The binder covers a surface of the target, a UBP-type domain-containing protein, made of short strands, the loops around them and a small helix near the C-terminus. Exposed aromatic rings lie here among mostly acidic side chains. All structures and binding effects described below come from computation, and none has been observed experimentally.

Target sequence: MSASIQSDVPPSGTGCVECLEAGGWWVHLRRCAACGHVGCCDTSPAQHATAHFRATGHAVIQSFEPGEDWFWDFAAEQAGSGPELAPPTSRPVDQPVPGPAGAVPADWRSKIH

Starting 79-residue minibinder: QNHVNFPSPKEFLEKTIKMYKENGLDEIAEKLKAGNFDDIDFFEVRRILRIKNIGKPLSIPASPDPIKKILKRIKKQQQ

Computed backbone of the complex, before any changes:
Amino acid sequence: MSASIQSDVPPSGTGCVECLEAGGWWVHLRRCAACGHVGCCDTSPAQHATAHFRATGHAVIQSFEPGEDWFWDFAAEQAGSGPELAPPTSRPVDQPVPGPAGAVPADWRSKIH
Amino acid sequence: QNHVNFPSPKEFLEKTIKMYKENGLDEIAEKLKAGNFDDIDFFEVRRILRIKNIGKPLSIPASPDPIKKILKRIKKQQQ
Repeated sequence: MSASIQSDVPPSGTGCVECLEAGGWWVHLRRCAACGHVGCCDTSPAQHATAHFRATGHAVIQSFEPGEDWFWDFAAEQAGSGPELAPPTSRPVDQPVPGPAGAVPADWRSKIH
Repeated sequence: QNHVNFPSPKEFLEKTIKMYKENGLDEIAEKLKAGNFDDIDFFEVRRILRIKNIGKPLSIPASPDPIKKILKRIKKQQQ
């Protein structure tokens, strides 16, 4: 059964699921268009959105950053447009990135991909 | 209705160059045309695009992670 966009599934939360559990940090956030998993982008140290794709086969994400609505397909390595997904469509605008607050090292720019 | 529309790599580049020029990023747009991606600070590009487009979503990536992959593919295809 191919993974498809499930436009009625809300996001898992406001931060990267795996980073929050592990005490890690992220640069930008991506939302799985199939199941709503929120994971950290490939610039981030842990690259949890890619790990989620590898574990589930869910290839399509949307930017979870405020003011962005582009989609990415990890399998095809293409960006595009798509349907409106269930709200919220981004992390809160006042939430810092890199984030979460208090977990980001001062020299974070030297630790990204 | 629940699908993503994927422009071709050439169409993506043309749209990206147009968007950058419309937002005062002409020097960076010329670097994209020339295939010179290594010295572009995409965090700064993203910052500028977000400031100039408050209240309007950006529908083309300016974030480093997807754009680097797309531009790398485009650079290979130009040669």

The binder's N-terminal loop runs along target residues 78 to 81. Its third helix faces the target's His28 and Trp108, the following loop passes Gly67 to Trp70, and its fourth helix lies against Arg30, Asp42 and Trp72. Each mutant is built on, and compared with, the best design so far, called the baseline.

The first mutant, D65A with R73E, is predicted to be deleterious. Both substitutions lie in the binder's fourth helix. Alanine cannot keep Asp65's salt bridge to the target's Arg30, and glutamate loses Arg73's hydrogen bond to the backbone of target Glu77. Either loss could be responsible, and the starting design stays.

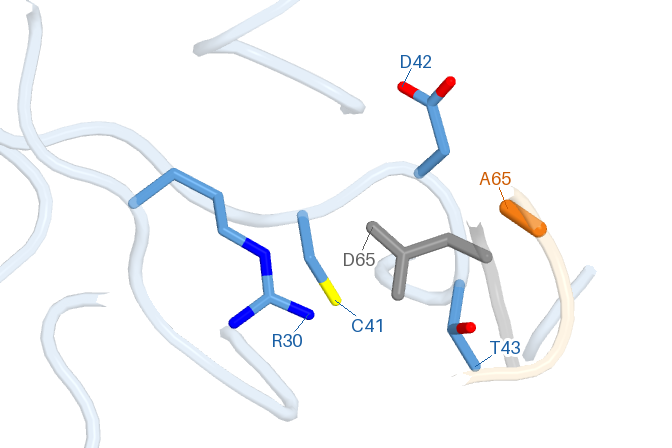
D65A beside target Arg30, Cys41, Asp42 and Thr43, with the old side chain gray, the new one orange and target residues blue. Each close-up shows one of several predicted models, with close polar atoms joined by dashes; only those that persist from model to model count as bonds in the text.

With L58E and S59V, predicted affinity falls. The binder loop loses Leu58's backbone hydrogen bonds to target Gly67 and Asp69, along with Ser59's hydrogen bond to Asp69. Valine has no hydroxyl to offer, and a glutamate is probably unwelcome beside this acidic target loop.

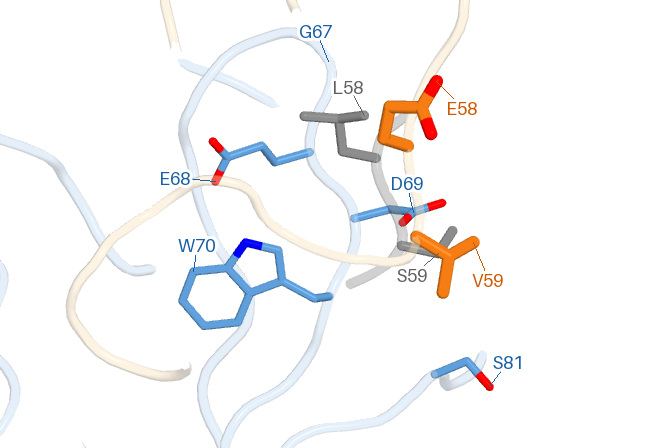
L58E and S59V near target Gly67, Glu68, Asp69, Trp70 and Ser81.

Pairing N2Q with P66I outperforms the baseline in silico, and both are carried forward. Near the binder's N-terminus, residue 2 moves from the target's Ile5 to its Pro83. In the fourth helix, Ile66 rests on target Trp70 and Trp72 as proline did, and its branched hydrocarbon may fit the rings more closely. Binder Asp65 also gains a hydrogen bond to the backbone of target Asp42. The credit cannot be divided between the substitutions.

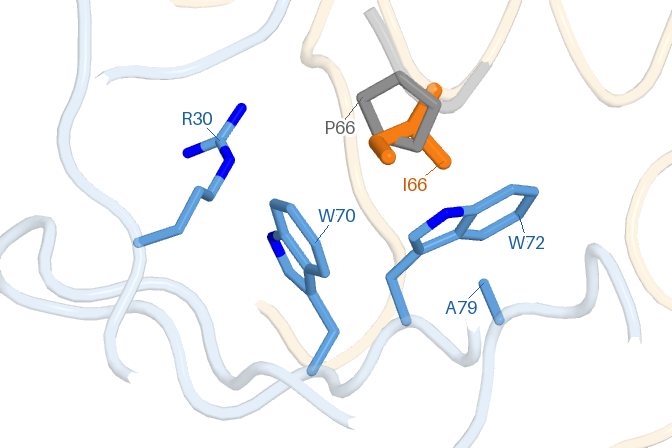
P66I with target Arg30, Trp70, Trp72 and Ala79.

D65N with R73N scores below this new baseline. Binder Asn65 hydrogen-bonds to target Thr43 but, being uncharged, forms no salt bridge with Arg30. Binder Asn73 keeps a hydrogen bond to the target backbone at Glu77 while losing the one at Ala76. Polarity alone seems a poor replacement for the original charges and reach.

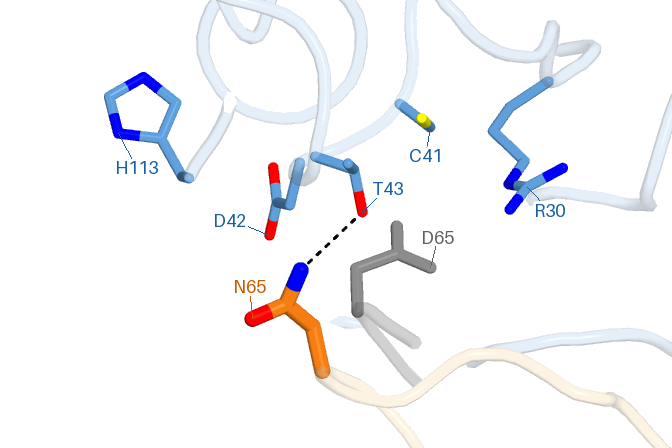
D65N among target Arg30, Cys41, Asp42, Thr43 and His113.

The mutant carrying F43I and P64L is predicted to be deleterious. In the binder's third helix, Phe43 spans the target's Val27, His28, Trp108 and Ile112, whereas the smaller isoleucine reaches only Trp108. Binder residue 64 only grazes the target in either form, so the lost aromatic coverage is the likelier cause.

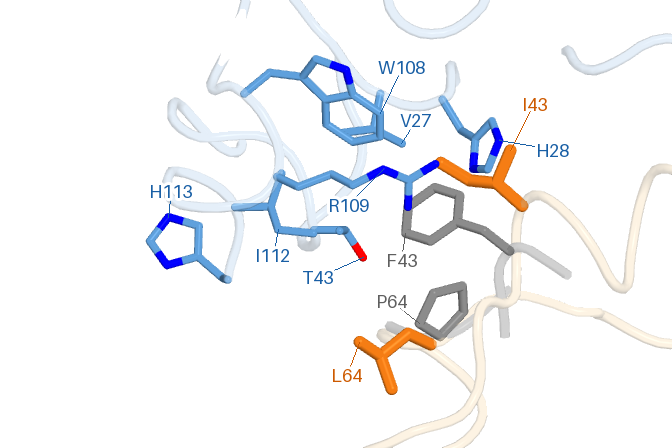
F43I and P64L with target Val27, His28, Thr43, Trp108, Ile112 and His113.

Predicted affinity rises with F6W and P57K, which both join the baseline. In the binder's N-terminal loop, Trp6 keeps phenylalanine's contacts with target Phe71 to Asp73 and Gln78 to Gly80, and extends to Val60. Binder Lys57 lies against target Asp69 much as proline did. The larger ring is a plausible source of the gain, though it is not tested alone.

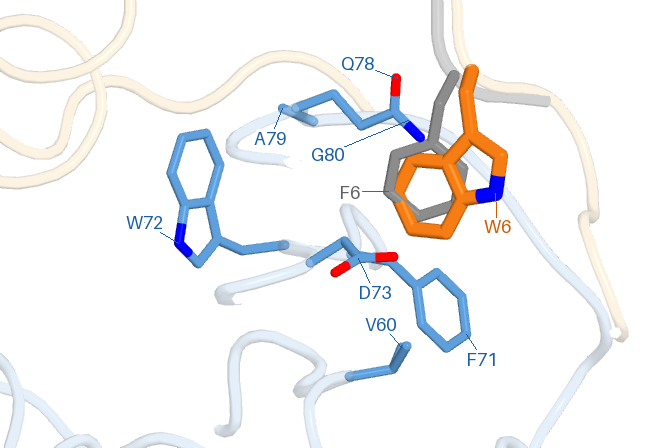
F6W against target Val60, Phe71, Trp72, Asp73, Gln78, Ala79 and Gly80.

V4M with S63R scores far below the baseline. Binder Met4 adds packing on target Ile5 and Phe71. Binder Arg63 reaches the target's His28, Glu68 and Trp70, but replaces serine's hydrogen bond to Arg30 with a positive charge next to that arginine. The binder's Arg46 also loses hold of His28. Repulsion and crowding may outweigh the added contacts.

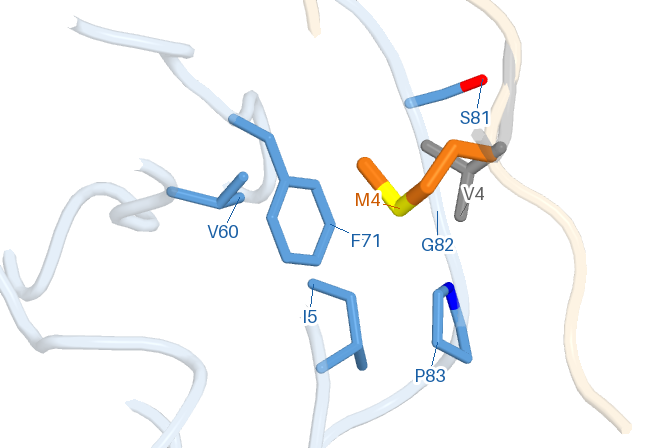
V4M near target Ile5, Val60, Phe71, Ser81, Gly82 and Pro83.

Combining R46V and S63D underperforms in silico. From the binder's third helix, Arg46 hydrogen-bonds to target His28 and forms salt bridges with Glu65 and Glu68, all of which the short, nonpolar valine gives up. Binder Asp63 pairs with target Arg30 but sits close to the like-charged Glu68. Flanked by opposite charges, position 63 may be better off neutral.

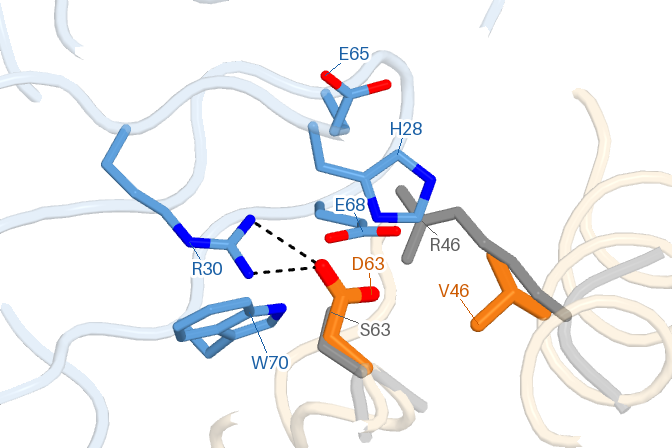
S63D and R46V with target His28, Arg30, Glu65, Glu68 and Trp70.

When R46V is paired with W6L, predicted affinity falls. Binder Val46 makes no lasting contact, and Leu6 retreats from the target's Val60, Phe71, Trp72 and Gly80. Both side chains appear too small for their sites, and a new salt bridge from binder Arg50 to target Glu68 does not make up the difference.

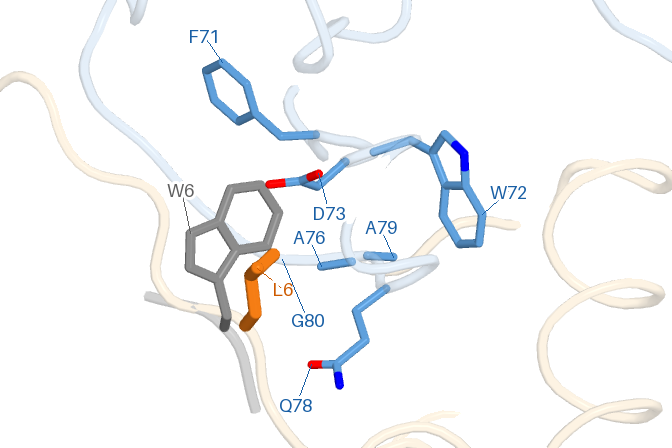
W6L beside target Phe71, Trp72, Asp73, Gln78, Ala79 and Gly80.

P61E together with I66A is predicted to be deleterious. Binder Glu61, in the loop before the fourth helix, still lies on target Trp70 but brings a negative charge near Glu68. Binder Ala66 touches target Trp72 and no longer reaches Trp70. Repulsion and thinner coverage of the tryptophans could both contribute.

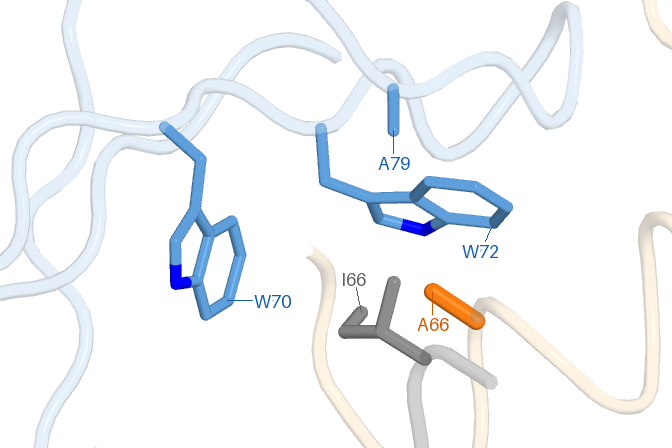
I66A with target Trp70, Trp72 and Ala79.

The D41W and I60L mutant scores below the baseline. Binder Asp41 only brushes target Arg109, and tryptophan finds no stable partner. Binder Leu60 gains packing on target Gly67 and Glu68 and a backbone hydrogen bond to Gly67, while binder Arg46 comes away from target His28. Local gains can evidently be accompanied by losses elsewhere.

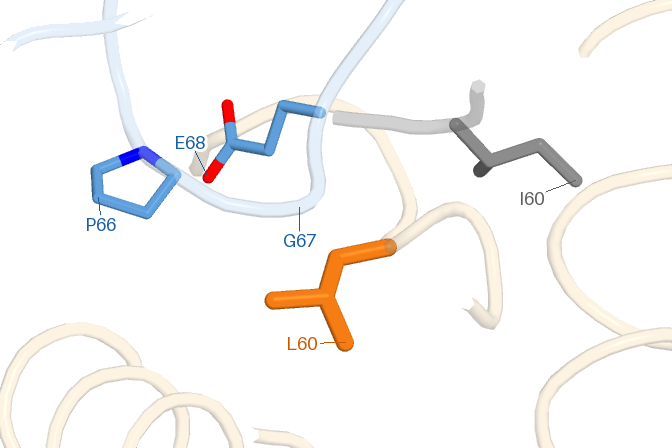
I60L near target Pro66, Gly67 and Glu68, with the old binder laid onto the new pose.

R50V plus S59A underperforms in silico. Valine removes a like-charge approach between the binder's third helix and target Arg91, but makes no steady contact of its own. Binder Ala59 lacks the hydroxyl that bonds to target Asp69. That bond also disappears with S59V, which suggests it is worth keeping.

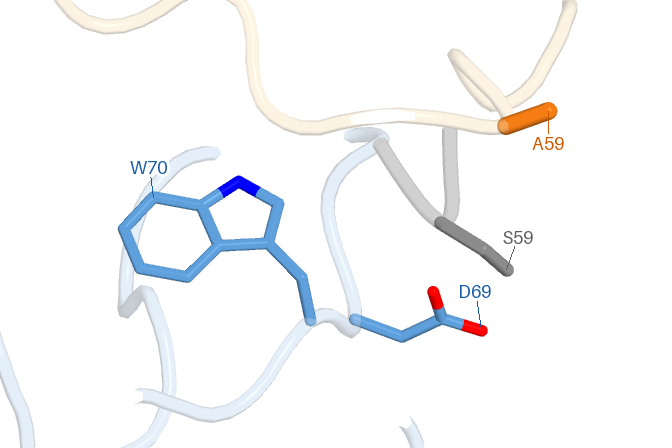
S59A beside target Asp69 and Trp70.

P7M with P61V is predicted to be neutral, so neither is adopted. Unlike proline, binder Met7 has a backbone NH, and it forms a backbone hydrogen bond with target Ala79 while packing against it. Binder Val61 preserves the contact with target Trp70. Binder Leu58 loses its backbone bond to target Asp69, so gains and losses may cancel.

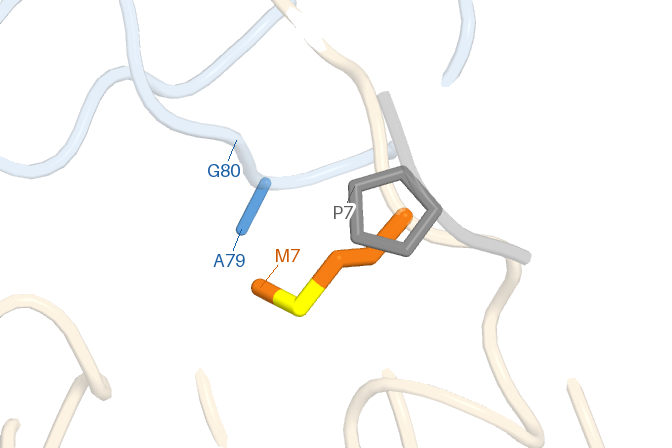
P7M next to target Ala79 and Gly80.

Predicted affinity falls sharply with D41E and D65P. Binder Glu41 has no steady partner, replacing a contact that was already marginal. Binder Pro65 loses both the salt bridge to target Arg30 and the hydrogen bond to the Asp42 backbone, and may also distort the fourth helix. Position 65 is the likelier cause, in keeping with the alanine and asparagine mutants.

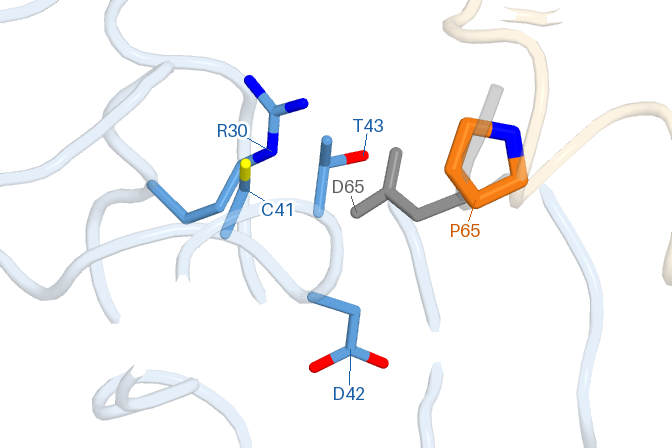
D65P with target Arg30, Cys41, Asp42 and Thr43.

P7F with R46H is predicted to be beneficial and becomes the baseline. Binder Phe7 makes the same backbone bond to target Ala79 as methionine and packs on both Ala79 and Gly80. Binder His46 gives up arginine's salt bridges yet, unlike valine, stays against target His28 and hydrogen-bonds to Glu68. Binder Arg50 regains a hydrogen bond to the backbone of target Pro66. Either substitution may drive the gain, but the salt bridges at position 46 appear dispensable.

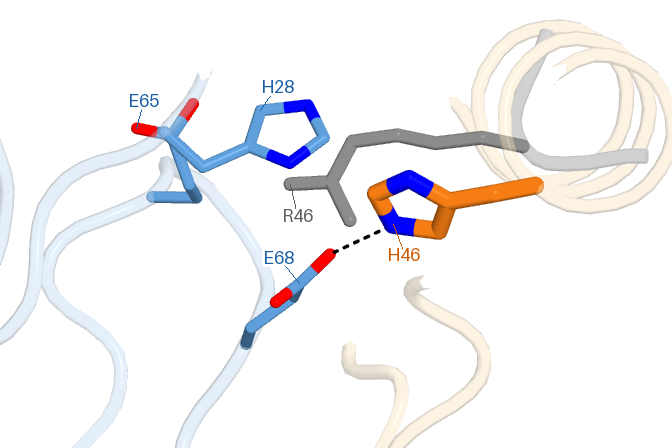
R46H among target His28, Glu65 and Glu68.

I66M with K68S scores below the baseline. Binder Met66 touches target Trp70 and Trp72 just as isoleucine does, and binder Ser68 loses only a glancing contact with target His113. The contacts do not explain the drop, although methionine's flexibility or serine's weak helix preference might.

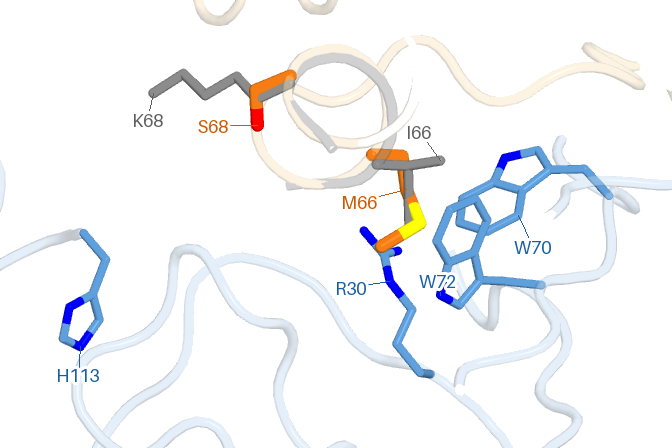
I66M and K68S near target Arg30, Trp70, Trp72 and His113.

The best design overall carries N2Q, F6W, P7F, R46H, P57K and P66I. It far outperforms the starting design in silico, and its interface is modelled with confidence.

Final sequence: QQHVNWFSPKEFLEKTIKMYKENGLDEIAEKLKAGNFDDIDFFEVHRILRIKNIGKKLSIPASPDIIKKILKRIKKQQQ

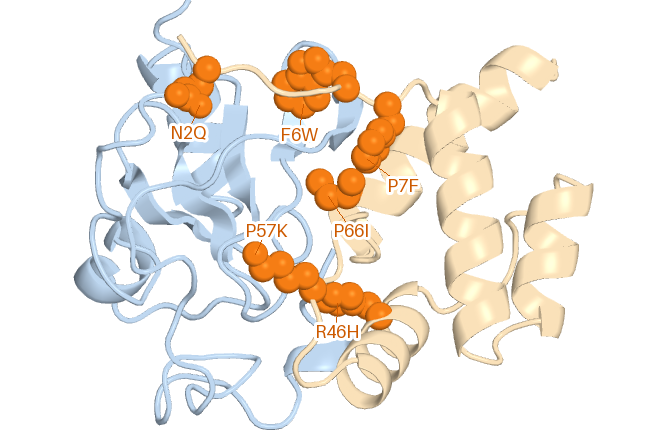
The final complex, with the target pale blue, the binder pale orange and side chains that differ from the start as orange spheres.

Because the substitutions come in pairs, the preferences of single positions remain inferences. The predictions favor broad aromatic side chains at binder positions 6, 7 and 43: tryptophan reaching target Val60 and Phe71, phenylalanine over Ala79 and Gly80, and phenylalanine against Val27, Trp108 and Ile112. Over the target's Trp70 and Trp72, they favor isoleucine at binder position 66, supported by a compact nonpolar residue at 61 and the unchanged Ile70.

Among polar contacts, the predictions favor binder Asp65 paired with target Arg30, small neutral hydroxyls at 59 and 63 for target Asp69 and Arg30, and a side chain at 46, such as histidine, that engages both His28 and Glu68. They also favor retaining binder Arg73 and the backbone pairing of Leu58. They disfavor shrinking the hydrophobic anchors, removing the charge at 65, placing valine at 46, and bringing a positive charge beside target Arg30 or a negative one beside Glu68, even when the new side chain adds contacts.